Redesigning a minibinder against an integron gene cassette protein

The target is an integron gene cassette protein from bacteria, possibly one domain of it. The binder is a minibinder of 71 residues.

Target sequence: MTVHITCKTDRFNLSVVGPDFINDCCFGEDFSNWLVSALSDGGVKADVICMEDYGWANHAEYAGNSYLMSVASTPDEDPARPNFGEWHVLLERNRTFMQKLLGQNKGSSSDPIVGKVVGALQGAGFADVRVEP

Starting design: RRREFVIYFEVNFFLGKKGSWKKLLKEFLKLYNKLRRFYRKVRKKFAKSGLRPRIYFRIEGNRAVIIIKFE

Co-folded model of the target and the binder:
Amino acid sequence: MTVHITCKTDRFNLSVVGPDFINDCCFGEDFSNWLVSALSDGGVKADVICMEDYGWANHAEYAGNSYLMSVASTPDEDPARPNFGEWHVLLERNRTFMQKLLGQNKGSSSDPIVGKVVGALQGAGFADVRVEP
Amino acid sequence: RRREFVIYFEVNFFLGKKGSWKKLLKEFLKLYNKLRRFYRKVRKKFAKSGLRPRIYFRIEGNRAVIIIKFE
Repeated sequence: MTVHITCKTDRFNLSVVGPDFINDCCFGEDFSNWLVSALSDGGVKADVICMEDYGWANHAEYAGNSYLMSVASTPDEDPARPNFGEWHVLLERNRTFMQKLLGQNKGSSSDPIVGKVVGALQGAGFADVRVEP
Repeated sequence: RRREFVIYFEVNFFLGKKGSWKKLLKEFLKLYNKLRRFYRKVRKKFAKSGLRPRIYFRIEGNRAVIIIKFE
């Protein structure tokens, strides 16, 4: 299962490449810390995992399921708004070995965690919050 | 002395009118996460040689190719 959620905001760093970045596009530490905190306030057990080549990986547990939450970004190329861009949250439900073997627990866009992520993004006032098809 | 190693993450799809770049990023993330354990070992090995991964994106006709190049 994968669910792709997007939004737009200028609240996080998209302009300054940090000294510890794997490459020049590993933004999302601040977004991930914010998202994990907002989800935790909403009753989702969430933690930041690590930087990846695309951005940042995070973990979540909700309603008896666990998830990988991948955070990536595409900066808007407007130099007047250096931190404005599009943020991507990819939710992948982790399946146990037995669930994979039996084809169970694949998840969907109606998965309860989706509402929690969308609610956090909307509650923060971020623009264009969408669950992508 | 400079060394280059290239790993290709090739995604074949037909670009739609709307949301093509979002779909490409989604498919890249899915593939990256599927191969994550293996890839991180490769990245760690190249890091010992001072090589860092860079992500390149290329459209070839109706296909998209995402390339991770260690340099």

Every structure and every change in binding described here is the output of a computational model judging predicted interfaces; nothing was measured.

In the starting design, one long binder helix does most of the work. Near its beginning, Lys22 forms salt bridges with the target's Glu86 and Glu132, and Leu25 rests on His88. Midway, Leu29 packs against Tyr54 and Leu90, while Asn33 hydrogen-bonds to Ser70 and Glu92. Farther along, Arg36, Arg40 and Arg43 face the target's acidic pair, Glu52 and Asp53, which Tyr32 and Tyr39 also touch. A binder strand adds Pro53 and Ile55 beside Asp53. This design is the first baseline.

1. The first mutant carries two mutations, Leu25 to Asn on the helix and Pro53 to Gln on the strand. Leu25 packs on the target's His88, and Pro53 on Ile22 and Asp53. Predicted binding is much weaker, and the baseline stays. The model cannot place this mutant reliably, so there are no new contacts to read. A polar Asn is probably a poor replacement for the greasy Leu25, though the pair cannot be separated.

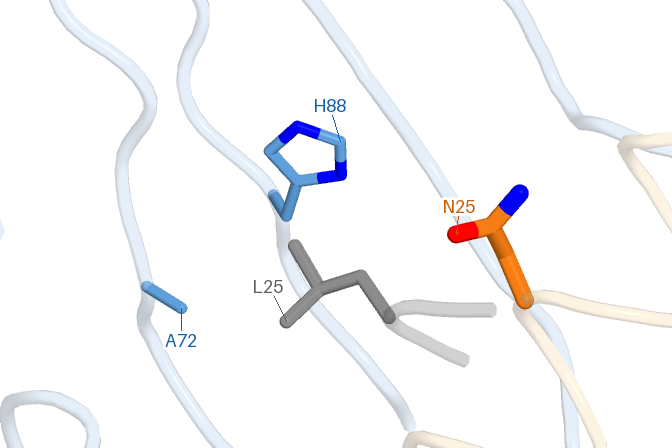
Leu25 to Asn, laid onto the earlier design's pose, with the old side chain gray, the new one orange, and target residues Ala72 and His88 blue. Here and below, any dashes link polar atoms that lie close in one sampled model; the text counts only contacts that most of the models share.

2. Two helix positions change next: Lys30 to Leu and Arg40 to His. Lys30 packs on the target's Thr2, and Arg40 forms a salt bridge with Glu52. Predicted binding is stronger, and this mutant becomes the baseline. Leu30 now packs on Leu90 and Glu92 as well as Thr2; His40 hydrogen-bonds to Glu52, while the salt bridge from Arg43 to Glu52 disappears. The wider nonpolar contact of Leu30 may be what helps, but the mutations came together.

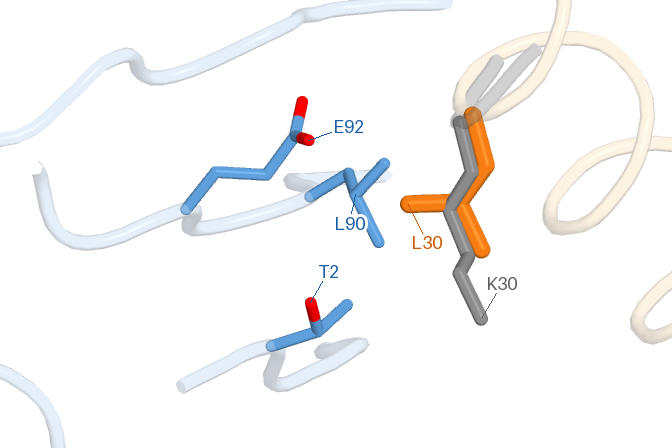
Lys30 to Leu, beside target residues Thr2, Leu90 and Glu92.

3. This mutant combines Lys26 to Glu with Asn33 to Gln, both on the helix. Lys26 packs on the target's His4. Asn33 packs on Leu68 and hydrogen-bonds to Ser70 and Glu92. Predicted affinity is far lower, so the baseline is unchanged. No trustworthy placement emerges. Gln keeps the amide of Asn but is longer, and may not suit the same neighbors; the share owed to the charge reversal at position 26 is unknown.

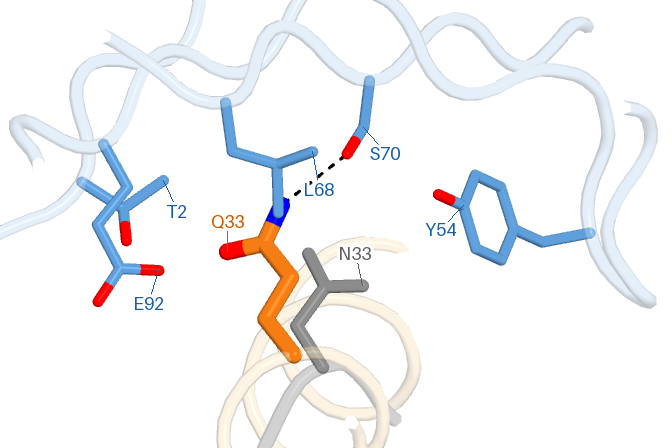
Asn33 to Gln, with target residues Thr2, Tyr54, Leu68, Ser70 and Glu92.

4. Here the mutations are Phe28 to Val and Arg36 to Tyr. Phe28 only grazes the target's Tyr54, whereas Arg36 packs on Glu52 and forms a salt bridge with it. The mutant's predicted binding is much weaker, and the baseline holds. Again the model settles on no dependable pose. Losing a positive charge opposite Glu52 is a plausible cause, though Phe28 changed too.

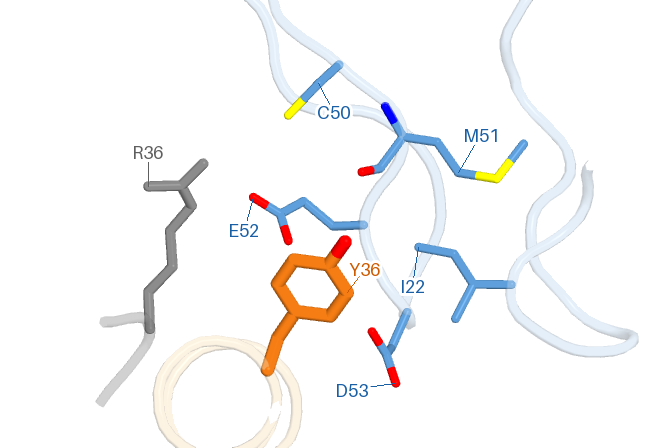
Arg36 to Tyr, laid onto the earlier design's pose, near target residues Ile22, Cys50, Met51, Glu52 and Asp53.

5. Lys22 to Arg is paired with Tyr32 to Leu. In the baseline, Lys22 has salt bridges to the target's Glu86 and Glu132, a hydrogen bond to Thr6 and packing on His88. Tyr32 packs on Glu52, Asp53 and Tyr54 and hydrogen-bonds to the first two. Predicted affinity drops sharply; the baseline stays. Arg22 keeps both salt bridges but loses Thr6 and His88, and Leu32 touches only Tyr54. Leu has no polar group with which to replace the tyrosine's hydrogen bonds, which may contribute.

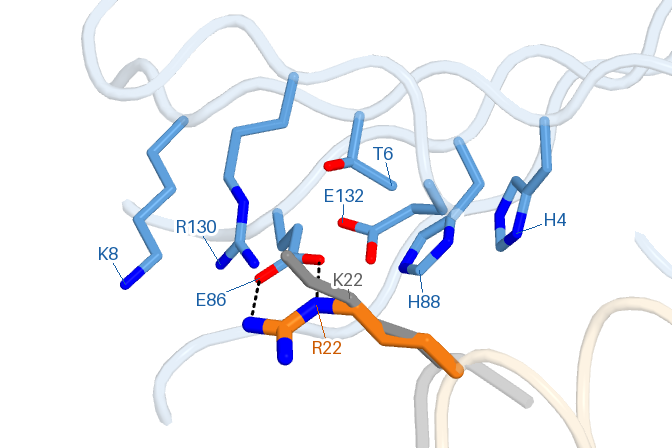
Lys22 to Arg, with target residues His4, Thr6, Lys8, Glu86, His88, Arg130 and Glu132.

6. A single mutation follows, Glu60 to Ile on a binder strand. Glu60 has no steady contact with the target. Predicted binding is stronger, and the mutant becomes the baseline. Ile60 makes no steady contact either. Elsewhere, Arg43 regains its salt bridge with Glu52, and the backbone of Ile55 hydrogen-bonds to Asn23 and Asp53, while a few packing contacts vanish. Why a change away from the interface produces this is not explained by the contacts.

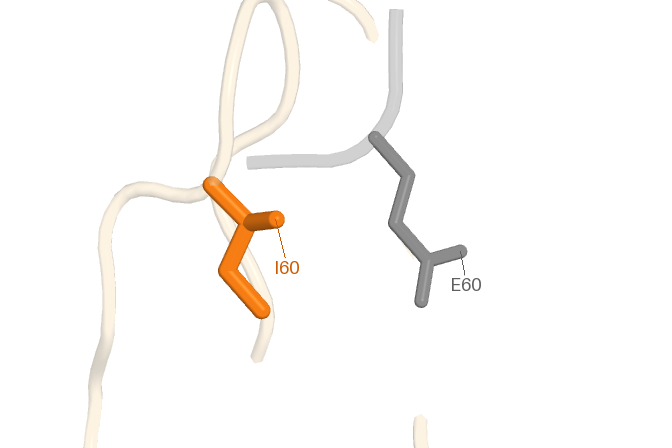
Glu60 to Ile, with the old binder laid onto the new pose and no target residue close enough to be drawn.

7. Tyr56 to Thr is tested alone on the same strand. Tyr56 packs on the target's Asn23. Predicted affinity is essentially unchanged, and the baseline is kept. Thr56 hydrogen-bonds to Asn23 instead, so a polar contact may simply make up for the lost aromatic packing.

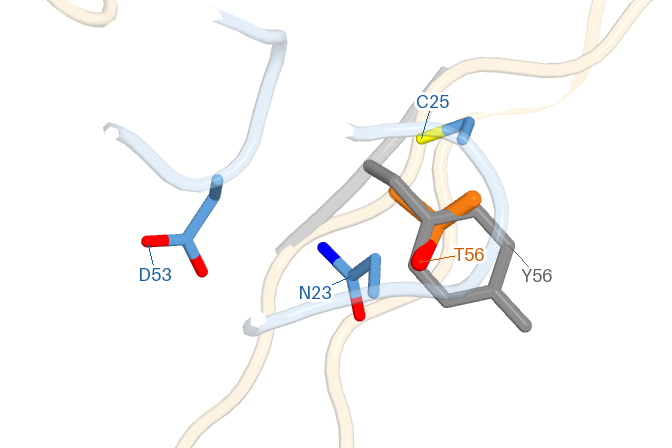
Tyr56 to Thr, near target residues Asn23, Cys25 and Asp53.

8. This mutant swaps two helix lysines for arginines: Lys26 to Arg and Lys34 to Arg. Lys26 packs on the target's His4 and Leu90; Lys34 has no steady contact. Predicted binding is stronger, and the baseline moves to this mutant. Arg26 keeps its packing and adds hydrogen bonds to His4 and to the backbone of Pro133. Arg34 still touches nothing steadily. Arginine's larger hydrogen-bonding group probably helps at position 26, although Arg34 has not been ruled out.

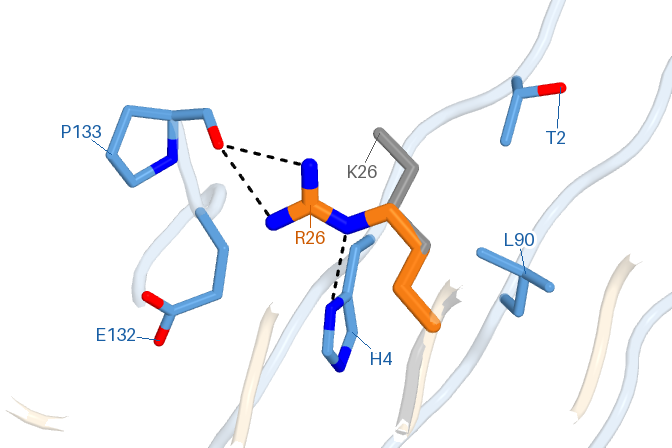
Lys26 to Arg, beside target residues Thr2, His4, Leu90, Glu132 and Pro133.

9. Lys22 to Glu and Tyr39 to Lys come together. Lys22 forms salt bridges with the target's Glu86 and Glu132; Tyr39 packs on Asp53 and hydrogen-bonds to it. Predicted binding is far weaker, leaving the baseline in place, and no reliable pose is found. Glu22 would put a negative charge among two others, a likely source of repulsion, but the change at Tyr39 may matter as well.

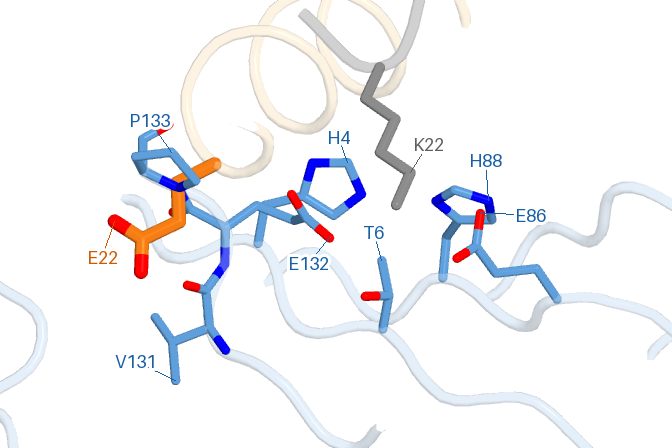
Lys22 to Glu, laid onto the earlier design's pose, with target residues His4, Thr6, Glu86, His88, Val131, Glu132 and Pro133.

10. The next pair is Leu29 to Ile and Tyr32 to Phe. Leu29 packs on the target's Tyr54 and Leu90, and Tyr32 combines packing on Glu52, Asp53 and Tyr54 with hydrogen bonds to Glu52 and Asp53. Predicted affinity is much lower, so the baseline remains. Ile29 keeps both neighbors, and Phe32 keeps the packing without the hydrogen bonds. The surviving contacts do not account for so large a drop.

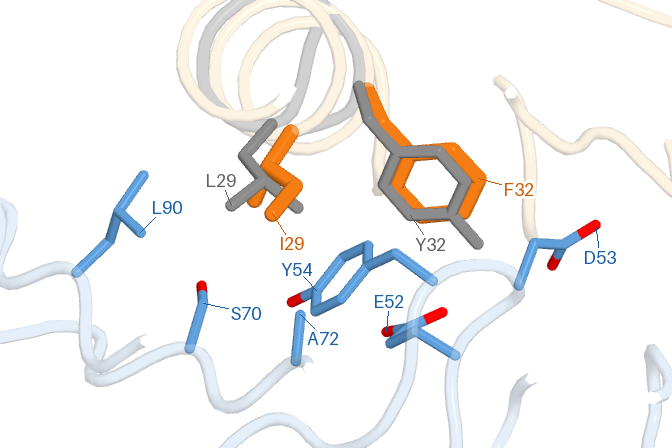
Leu29 to Ile and Tyr32 to Phe, with target residues Glu52, Asp53, Tyr54, Ser70, Ala72 and Leu90.

11. Tyr32 to Phe appears again, now beside Arg37 to Asp. Tyr32 has the same contacts as before, and Arg37 has none that are steady. Predicted binding is about the same, and the baseline is not replaced. Phe32 still packs on the target's Glu52, Asp53 and Tyr54, though Arg36 loses its packing on Glu52. The retained aromatic ring may be enough at position 32.

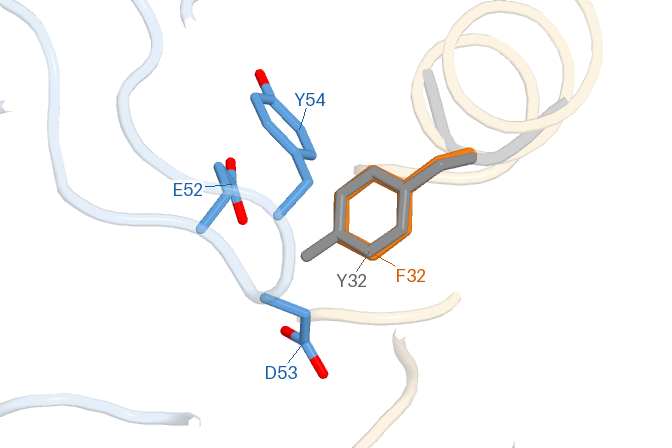
Tyr32 to Phe, in the mutant with Arg37 to Asp, near target residues Glu52, Asp53 and Tyr54.

12. Arg26 to Phe is combined with Tyr56 to Gln. Arg26 packs on the target's His4 and Leu90 and hydrogen-bonds to His4 and the Pro133 backbone; Tyr56 packs on Asn23 and Cys25. The mutant's predicted affinity is far lower, and the baseline stands. Its pose cannot be trusted. Phe cannot make the hydrogen bonds of Arg26, a probable loss, but Gln56 could also contribute.

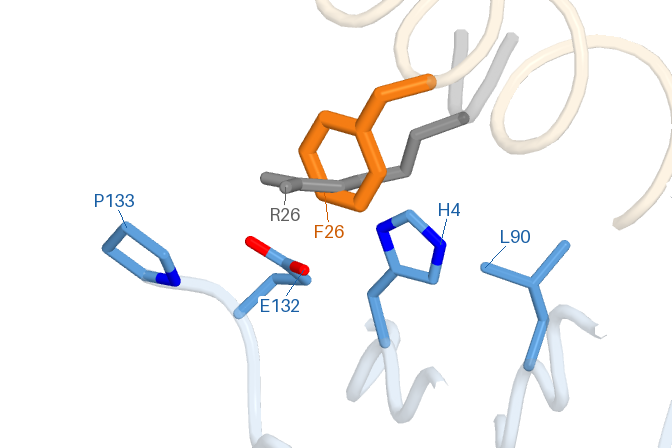
Arg26 to Phe, with target residues His4, Leu90, Glu132 and Pro133.

13. Leu29 to Ile returns, this time with Ile55 to Val. Leu29 packs on the target's Tyr54 and Leu90, while the backbone of Ile55 hydrogen-bonds to Asn23 and Asp53. Predicted binding is weaker, and the baseline is retained. Ile29 keeps its neighbors, but Val55 makes only marginal contact, and Trp21 no longer packs on Thr74 and His88. These losses plausibly outweigh some small packing gains elsewhere; which mutation causes them is unclear.

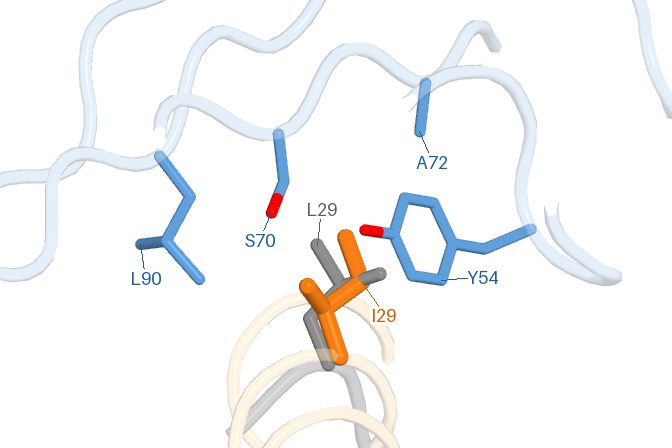
Leu29 to Ile, in the mutant with Ile55 to Val, near target residues Tyr54, Ser70, Ala72 and Leu90.

14. Leu25 to Tyr is made alone. Leu25 packs on the target's His88. Predicted affinity falls steeply, and the baseline does not change. With no dependable pose, the new contacts are unknown. Like Asn in the first mutant, Tyr is more polar than Leu, which may be unwelcome here.

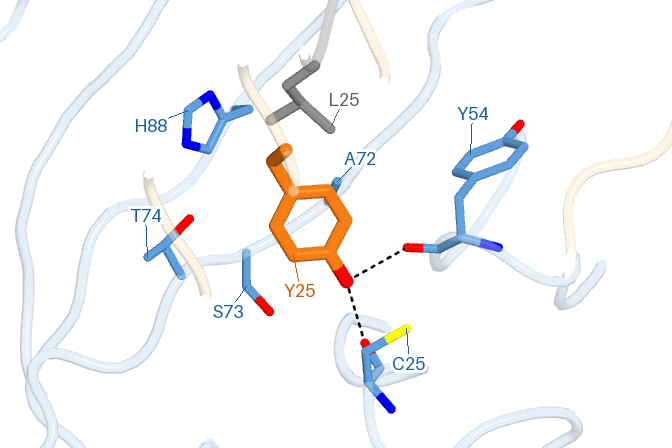
Leu25 to Tyr, with target residues Cys25, Tyr54, Ala72, Ser73, Thr74 and His88.

15. Tyr32 to Phe now accompanies Arg54 to Ile on the strand. Tyr32 packs and hydrogen-bonds as described above; Arg54 hydrogen-bonds to the backbone of the target's Ile22 and packs on Asn23. Predicted binding is much weaker, and the baseline stays. Phe32 keeps its packing, and Ile54 packs on Ile22 and Asn23 but has no side-chain group to restore the hydrogen bond. That loss is a reasonable suspect.

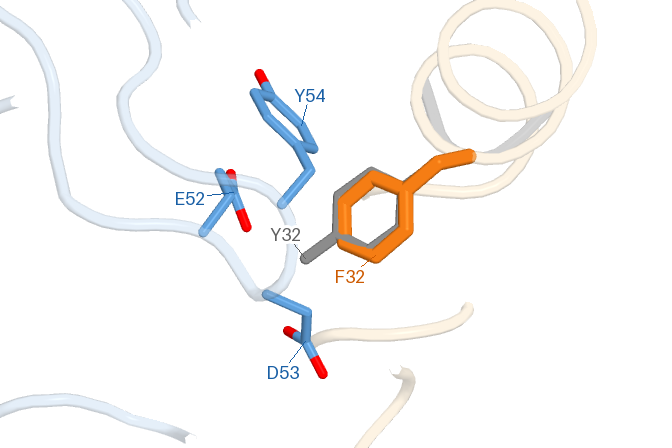
Tyr32 to Phe, in the mutant with Arg54 to Ile, beside target residues Glu52, Asp53 and Tyr54.

16. Tyr32 to Phe is finally made by itself. The old ring packs on the target's Glu52, Asp53 and Tyr54, and the side chain hydrogen-bonds to Glu52 and Asp53. Predicted affinity holds level, so the baseline is kept. Phe32 retains all the packing and none of the hydrogen bonds, suggesting that the ring matters more than the hydroxyl.

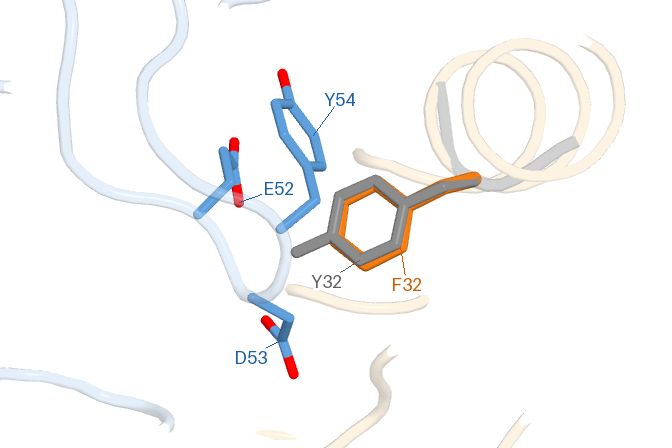
Tyr32 to Phe as a single mutation, with target residues Glu52, Asp53 and Tyr54.

17. Tyr32 to Glu is joined by Arg54 to Lys. Tyr32 sits against the target's Glu52 and Asp53, and Arg54 holds the Ile22 backbone. Predicted binding is far weaker; the baseline survives, and the mutant has no reliable pose. A negative Glu32 facing two acidic residues likely repels them, though Lys54 may add to the damage.

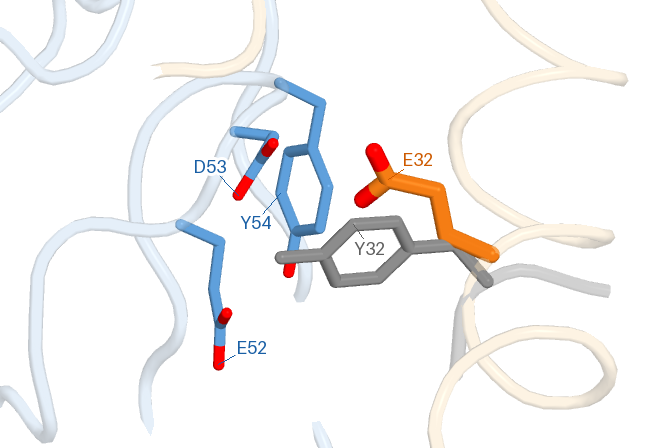
Tyr32 to Glu, laid onto the earlier design's pose, near target residues Glu52, Asp53 and Tyr54.

18. The last mutant has one mutation, His40 to Trp. His40 packs on the target's Glu52 and hydrogen-bonds to it. Predicted affinity is lower, and the baseline stays. Trp40 keeps both contacts, and Arg58 even gains a salt bridge with Asp24, so the contacts do not explain the loss. Trp's greater bulk is one possibility.

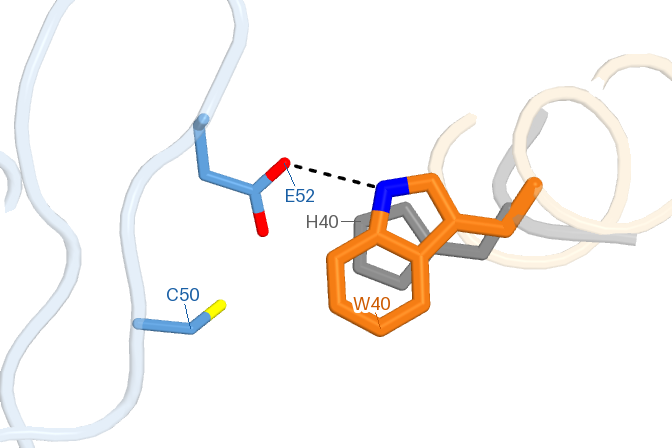
His40 to Trp, with target residues Cys50 and Glu52.

The best design is therefore mutant 8, which carries Lys26 to Arg, Lys30 to Leu, Lys34 to Arg, Arg40 to His and Glu60 to Ile. Its predicted binding is far stronger than that of the starting design.

Final design: RRREFVIYFEVNFFLGKKGSWKKLLREFLLLYNRLRRFYHKVRKKFAKSGLRPRIYFRIIGNRAVIIIKFE

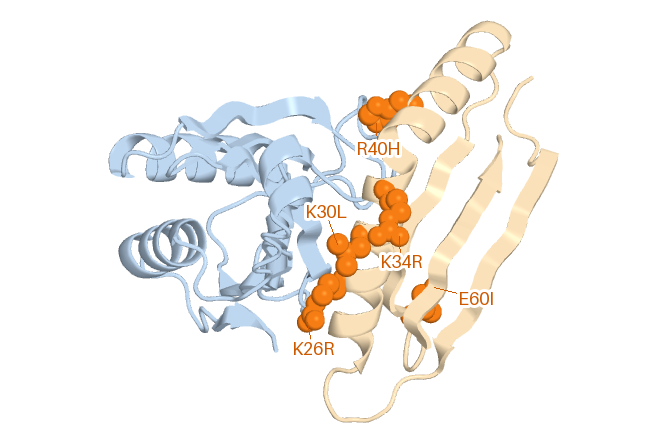
The whole final complex, with the target pale blue, the binder pale orange, and the side chains that differ from the start shown as orange spheres.

What this target wants from a binder, as far as the predictions go, is a helix that matches a greasy strip flanked by acidic residues. For the strip, they favor Leu at 25, 29 and 30, near His88, Tyr54 and Leu90. Position 25 tolerates neither Asn nor Tyr. Ile at 29 is suspect: it appears in two weaker mutants, always with a partner, though one partner, Phe32, is harmless alone.

For the acidic residues, the predictions favor Lys22 facing Glu86 and Glu132, and Arg36 and Arg43 facing Glu52, with Arg43 also reaching Asp53. Negative side chains at 22 or 32 are best avoided, although both were tested only in pairs. Position 32 wants an aromatic ring, and Phe serves as well as Tyr. His40 is preferred over Trp.

Hydrogen-bonding side chains suit the remaining contacts: Arg26 at His4 and Pro133, Asn33 at Ser70 and Glu92, and Arg54 at the Ile22 backbone. Their replacements all failed in company, so the evidence is suggestive rather than firm. Position 56 is more forgiving, since Thr matches Tyr there. Finally, Glu60 to Ile shows that a residue outside the interface can still shift the prediction.